Designing a nanobody against a prophage protein

The target is a prophage protein from Enterobacteriaceae, or possibly one domain of it: MRDDRFNSLKQEFSGVPDDAADALSSISEIMRVAFFFLCTDERRDTGLNILDIAANYADFVTEAVLRKTTDGD

The starting binder is a nanobody of 118 residues: QVQLVETGGGLVQPGGSLKLSCAASGSISSLLAVGWYRQAPGKQRELVATMTRRGTIISEDSVKGRFTISRDNAKNTVYLQMNSLKPEDTAVYYCNAIEYDDTYTEYWGQGTQVTVSS

Folding the sequences together gives this model.
Amino acid sequence: MRDDRFNSLKQEFSGVPDDAADALSSISEIMRVAFFFLCTDERRDTGLNILDIAANYADFVTEAVLRKTTDGD
Amino acid sequence: QVQLVETGGGLVQPGGSLKLSCAASGSISSLLAVGWYRQAPGKQRELVATMTRRGTIISEDSVKGRFTISRDNAKNTVYLQMNSLKPEDTAVYYCNAIEYDDTYTEYWGQGTQVTVSS
């Protein structure tokens, strides 16, 4: 992941859990909210945006974990 | 079954602040999401901000940095702190909740009017 994209994600997800266990639990709930919205035509665009948030959160946490293991050695 | 009652709406000048409250008749700590929608005259109802059970906040871009959603699970109450209000924020604001089960039952409050005008 490019540093500029990672820094953008880090800003977007500042103050939220970045450990894998807590982040995965939060992502699961965000995906359930996205699913609820996607099941209604009127809310489909909002549901897609929420799903994108879940995907970006997963990308952020994955890269943050990888950078910690690379840097900590 | 959860009943939702909004309070705190009113008339405010541009740049002003309001805090909305949504009292729930039952526990909100186990709901999938609790949040706020708004509907301006002649427009469709739109999401303002919602909070998942674990506390993840999802907000519309137009209100980020100005509106803050919060909750008090012990009081079964959801809040919306609205700062730096603009005339385009004028709308009826609705409290909303979604059950965390296979039915995805949705609850709505009656709405509270927010008017931003000089």

The site is mostly helical. The binder's CDR2 loop meets target Ser25, Glu29, Ile30, Ile50 and Ile53, while CDR1 lies against Arg32 and Val33. CDR3 covers Arg32, Phe35 and Phe36 and reaches Arg43 in a target loop. Both chains are numbered sequentially, without an antibody numbering scheme.

All structures and binding outcomes here are computed predictions, not measurements. Each mutant is compared with the parent sequence, meaning the best design so far, and changes always refer to the binder.

1. With R54Y in CDR2, the binder's predicted hold on the target loosens. Tyr54 packs against target Ser25 and Glu29 and makes a backbone hydrogen bond to Glu29, just as Arg54 does. The binder's framework Tyr37 even gains a hydrogen bond to target Arg43. An aromatic ring may suit this polar spot poorly, but the contacts do not explain the loss. The parent sequence stays.

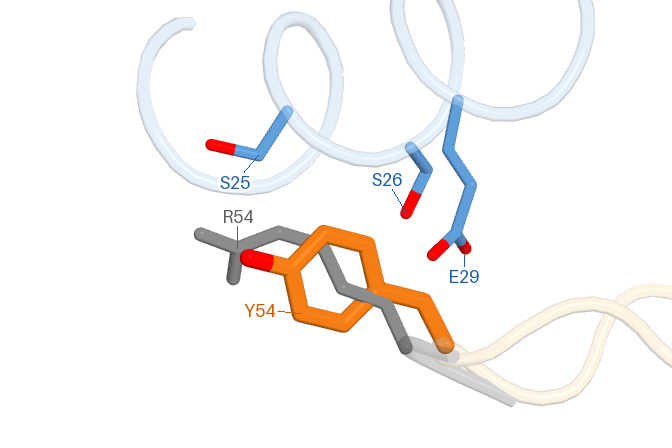
R54Y beside target Ser25, Ser26 and Glu29, with the old side chain in gray, the new one in orange and target residues in blue. These views use one predicted model apiece and draw its polar contacts as dashes; a bond that most other predictions lack is treated as absent in the text.

2. Binding is evaluated for R54G, which neither helps nor hurts in the prediction. Glycine gives up the packing on target Ser25 and Glu29 but retains the backbone hydrogen bond, which needs no side chain. Elsewhere, binder Thr52 picks up target Ile30, and binder Tyr37 bonds to Arg43. We can infer that the arginine side chain contributes little in this arrangement. The change is not kept.

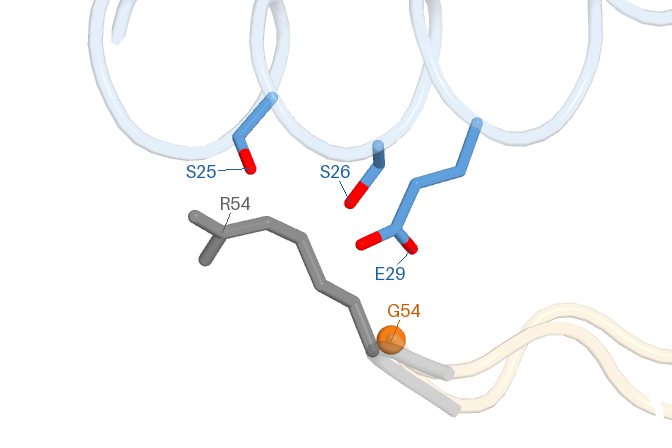
R54G with target Ser25, Ser26 and Glu29.

3. With R54H and T56I, both in CDR2, the modelled association seems to hold steady. His54 lies against target Ser25, Ser26 and Glu29 and hydrogen bonds to Glu29. Where Thr56 touches only target Ile30, the larger, nonpolar Ile56 also reaches Phe13 and Val16. Binder Tyr37 again engages Arg43. The added contacts bring no net gain, and neither change is carried forward.

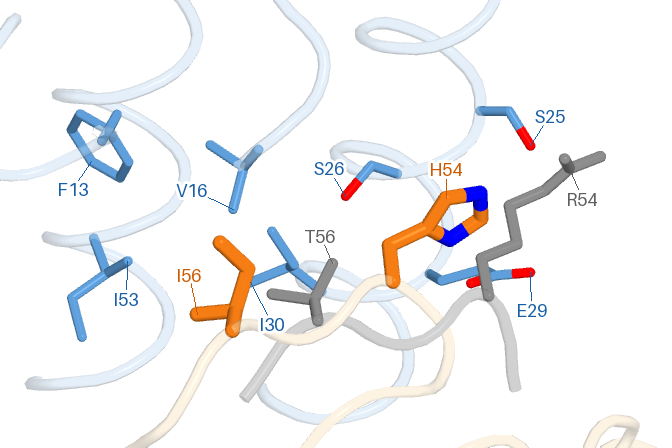
R54H and T56I among target Phe13, Val16, Ser25, Ser26, Glu29, Ile30 and Ile53.

4. If Y100W is applied in CDR3, binding is expected to stay flat. Tyr100 both rests on target Arg32 and hydrogen bonds to it, whereas tryptophan only rests on it. Aromatic faces pair well with arginine, so the larger ring may make up for the missing bond, or the bond may be worth little. Tyrosine stays.

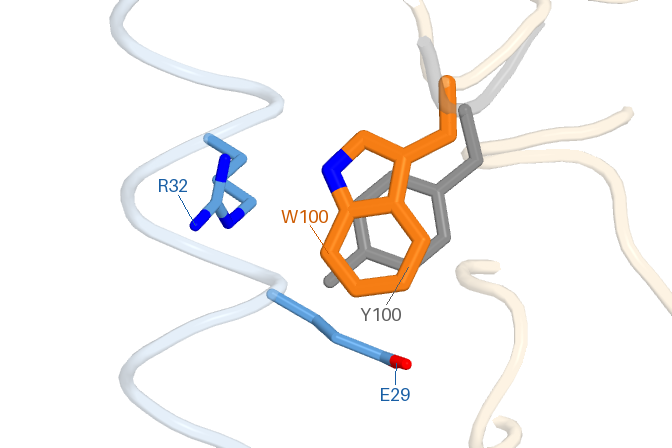
Y100W next to target Glu29 and Arg32.

5. With R54F and T56N in CDR2, the predicted grip weakens. The model cannot place this mutant reliably, so we cannot say what becomes of the contacts that Arg54 makes with target Ser25 and Glu29, or Thr56 with Ile30. The result resembles that of R54Y, but polar asparagine beside an isoleucine could also be responsible. Both changes are dropped.

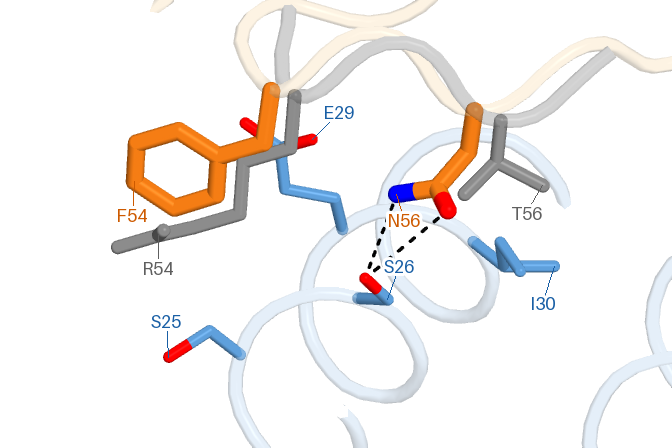
R54F and T56N with target Ser25, Ser26, Glu29 and Ile30.

6. We evaluate T56H in CDR2, which leaves computed binding about where it was. Histidine keeps the threonine's contact with target Ile30, adds Val16, Ser26 and Tyr57, and hydrogen bonds to Ser26. Packing on target Glu29 passes from binder Arg53 to Thr52, and the bond from binder Tyr37 to Arg43 returns. Once more, a wider reach from position 56 earns nothing overall, and the parent sequence stands.

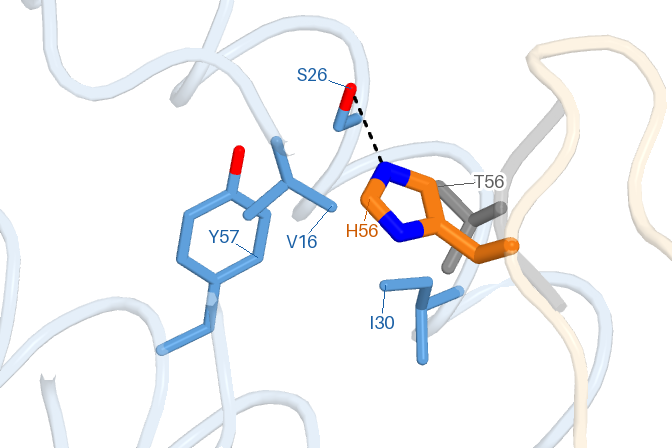
T56H amid target Val16, Ser26, Ile30 and Tyr57.

7. With Y100M in CDR3, the predicted association appears to hold. The tyrosine's packing on target Arg32 disappears, and Met100 makes only a backbone hydrogen bond to that residue. Together with Y100W, this suggests that position 100 is tolerant and does not require a ring. The change is not adopted.

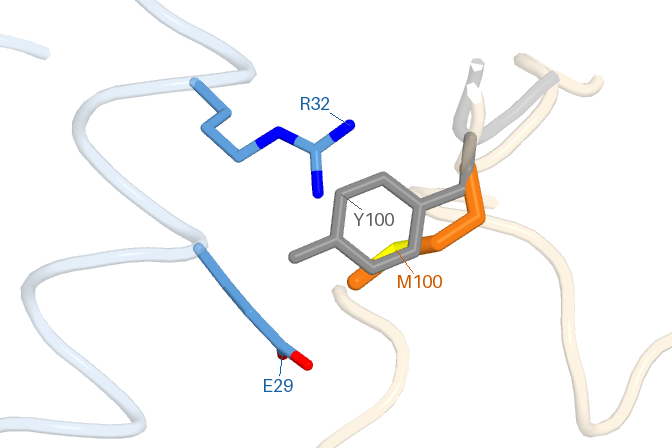
Y100M near target Glu29 and Arg32.

8. If T52K is made in CDR2, predicted binding goes down sharply. Thr52 hydrogen bonds to target Glu29, and lysine might seem a natural partner for that acid. Yet the mutant has no dependable modelled pose. A plausible reading is that a long, charged side chain fits badly where a small one sits close to the target helix. Threonine stays.

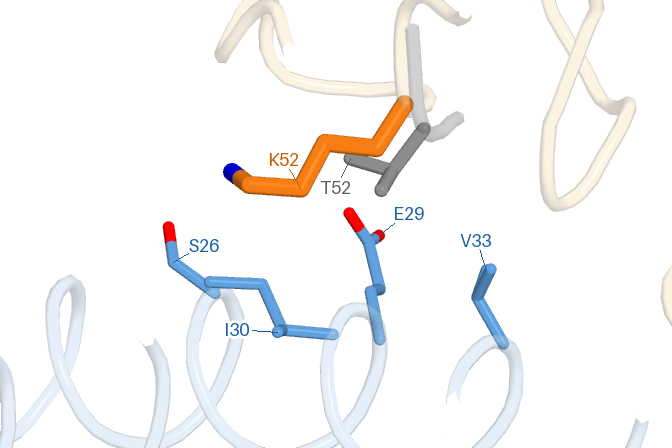
T52K with target Ser26, Glu29, Ile30 and Val33.

9. With E106I in CDR3, the computed hold loosens greatly. Glu106 lies against target Phe36 and forms a salt bridge with Arg43. Isoleucine could in principle pack on the ring, but it offers the arginine no polar partner, which may account for the loss. No trustworthy pose emerges to check this, and the change is discarded.

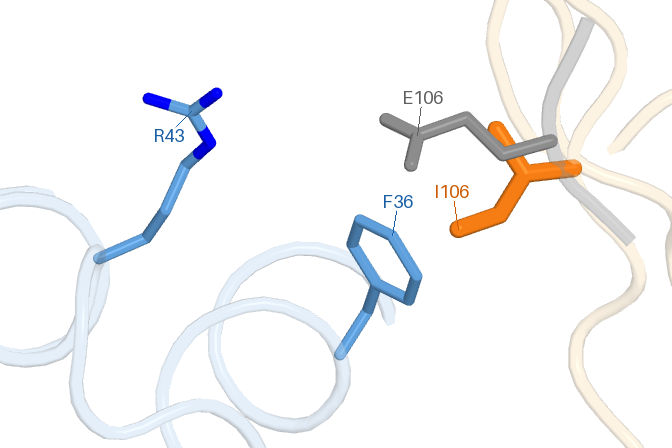
E106I beside target Phe36 and Arg43.

10. Testing R54K in CDR2 shows neither a predicted gain nor a loss. Lysine, also long and positive, reproduces the arginine's packing on target Ser25 and Glu29 and its backbone hydrogen bond. Since glycine does equally well, the retained charge is unlikely to be the reason. The parent sequence is unchanged.

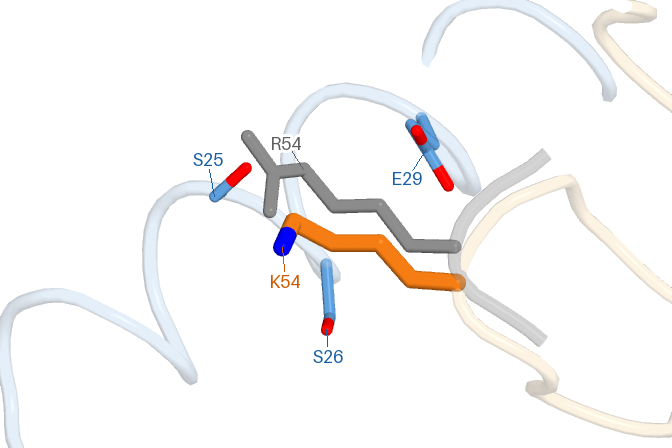
R54K alongside target Ser25, Ser26 and Glu29.

11. With E106Q in CDR3, the modelled association seems to deteriorate. Glutamine has nearly the shape of glutamate and still packs on target Phe36, but it is neutral and the salt bridge to Arg43 is gone. Binder Ile58 also loses touch with target Ile53. This close comparison suggests that the negative charge is useful here, and Glu106 stays.

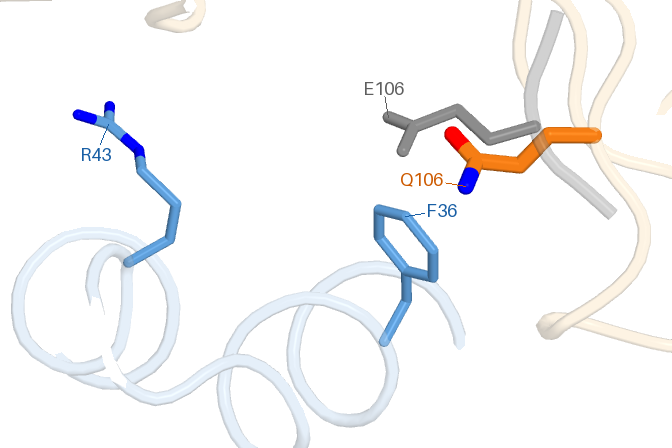
E106Q with target Phe36 and Arg43.

12. If G55V and I57F are applied in CDR2, binding is predicted to go up. Neither original residue has a steady contact with the target. Now Val55 packs on target Ile30, and Phe57 lies across Thr46, Asn49, Ile50 and Ile53. The loop's other contacts shift too: binder Thr52 packs on Glu29 and Ile30, while binder Arg54 leaves Ser25 and Glu29 for Pro17. Covering nonpolar target surface probably drives the gain, though we cannot divide the credit between the changes. This mutant becomes the parent sequence.

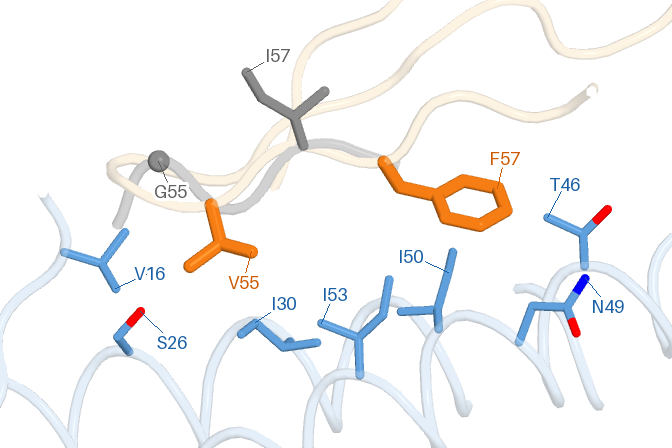
G55V and I57F, with the old binder laid onto the new pose, among target Val16, Ser26, Ile30, Thr46, Asn49, Ile50 and Ile53.

13. With R54Y in this new parent sequence, the predicted hold tightens. Both arginine and tyrosine pack on target Pro17, so the partner is the same, but aromatic rings tend to stack well on proline. The same change hurts the prediction in mutant 1, where the residue faces Ser25 and Glu29. Its value therefore seems to depend on where the loop places it. Tyr54 is carried forward.

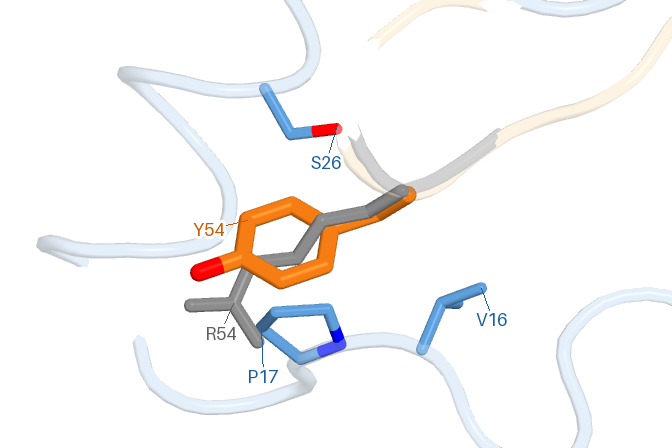
R54Y by target Val16, Pro17 and Ser26.

14. Binding is evaluated for V55I in CDR2, which makes no clear difference to the prediction. In the parent sequence, Val55 touches target Ile30 and Tyr57. Isoleucine, one carbon larger, keeps both and extends to Phe13 and Val16. Valine apparently supplies enough nonpolar bulk already, and it is retained.

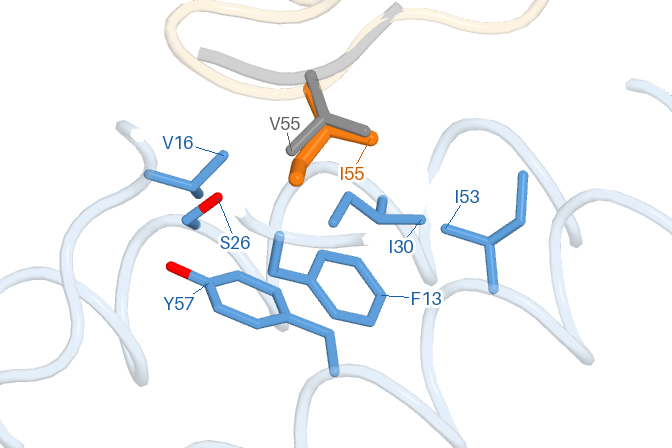
V55I surrounded by target Phe13, Val16, Ser26, Ile30, Ile53 and Tyr57.

15. With Y100D and E106Y in CDR3, the computed association seems to worsen. Asp100 replaces packing on target Arg32 with a salt bridge. Tyr106 keeps the contact with Phe36 but gives up the bridge to Arg43, which gains a backbone hydrogen bond with binder Arg45. The earlier single mutants make position 106 the likelier cause, although this pair does not isolate it. Neither change is kept.

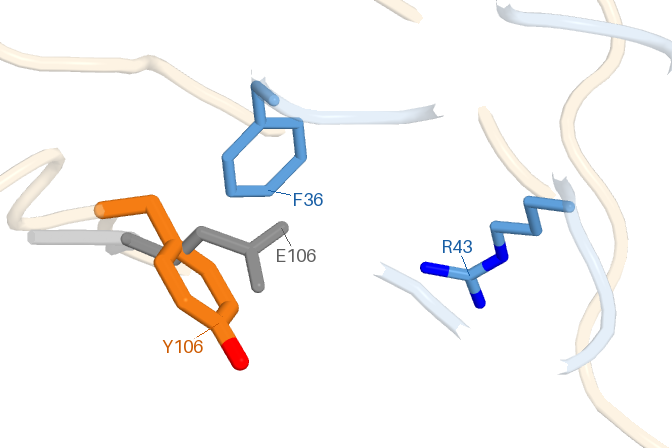
E106Y next to target Phe36 and Arg43.

16. If T52K in CDR2 and Y104E in CDR3 are applied together, binding is expected to fall steeply. Lys52 keeps the threonine's packing on target Glu29 and adds Val33, but forms no salt bridge. Tyr104 covers target Arg32, Phe35 and Phe36, whereas Glu104 makes no lasting contact. Other contacts rearrange, with binder Leu47 moving from target Phe37 to Thr46. Losing the aromatic cover is probably costly, but T52K alone does great harm in mutant 8, so the blame cannot be assigned. Both changes are dropped.

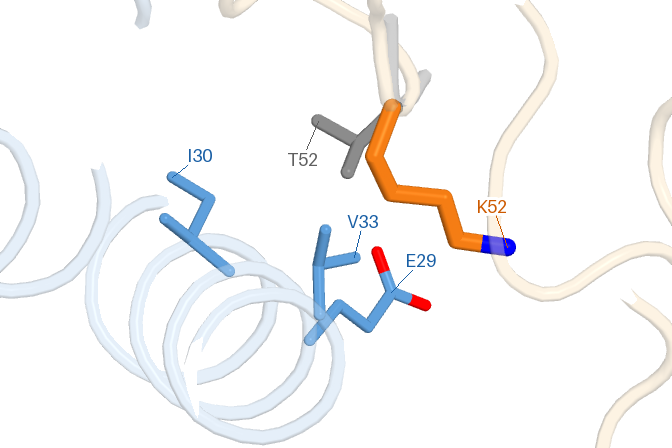
T52K with target Glu29, Ile30 and Val33.

17. With T56P in CDR2, the predicted hold grows tighter. Thr56 has no steady target contact in the current parent sequence, and proline only grazes target Ile53. The salt bridge from binder Glu106 to Arg43 is also lost, so the contacts do not explain the gain. Proline restricts the backbone and may steady the loop between Val55 and Phe57. The change is kept.

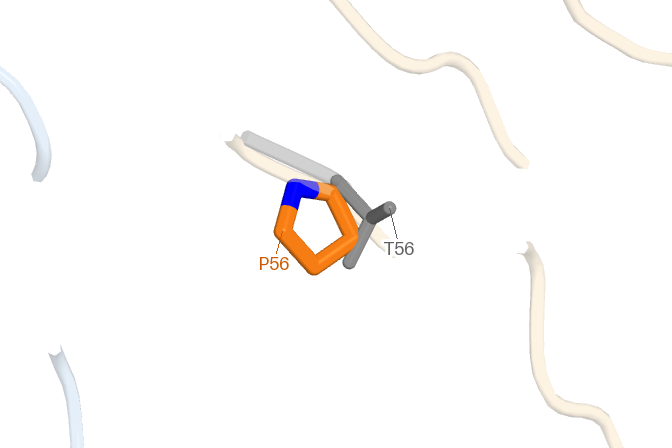
T56P, with no target residue near enough to be drawn.

Mutant 17 is the best design overall. It carries R54Y, G55V, T56P and I57F, is predicted to bind far better than the starting nanobody, and has a confidently modelled interface.

Its sequence is: QVQLVETGGGLVQPGGSLKLSCAASGSISSLLAVGWYRQAPGKQRELVATMTRYVPFISEDSVKGRFTISRDNAKNTVYLQMNSLKPEDTAVYYCNAIEYDDTYTEYWGQGTQVTVSS

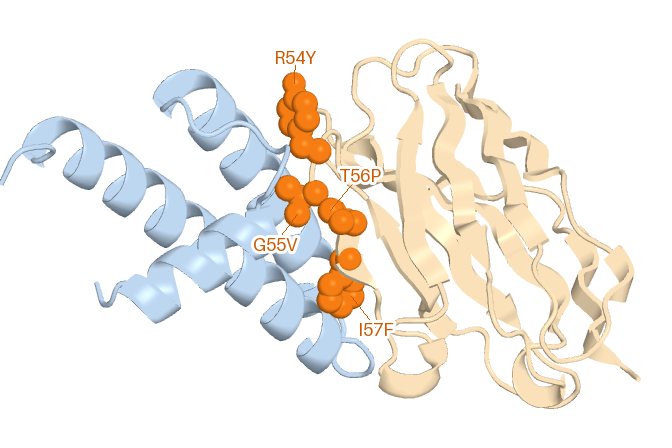
The final complex, with the target in pale blue, the binder in pale orange and the side chains that differ from the start as orange spheres.

The predictions favor a CDR2 that covers the target's nonpolar surface. This means a branched aliphatic residue at binder position 55, against target Ile30 and Tyr57, and phenylalanine at 57, across Thr46, Asn49, Ile50 and Ile53. With those in place, they favor tyrosine at 54, against Val16 and Pro17, and proline at 56. Target Glu29 is met by the small Thr52 and by a salt bridge from Arg53.

On the other side of the interface, binder Leu32, Leu47, Ile98 and Tyr104 give nonpolar and aromatic cover to target Arg32, Val33 and Phe35 to Phe37, although none is tested alone. Position 100 accepts tyrosine, tryptophan or methionine. Glutamate is preferred at 106, beside Phe36, even though its salt bridge is absent from the final model, where binder Tyr37 hydrogen bonds to Arg43.

The predictions argue against lysine at 52, neutral replacements at 106, an aromatic ring such as tyrosine at 54 while it faces Glu29 and, less certainly, glutamate at 104. Extra bulk added to reach target Phe13 and Val16 from position 55 or 56 brings no predicted gain.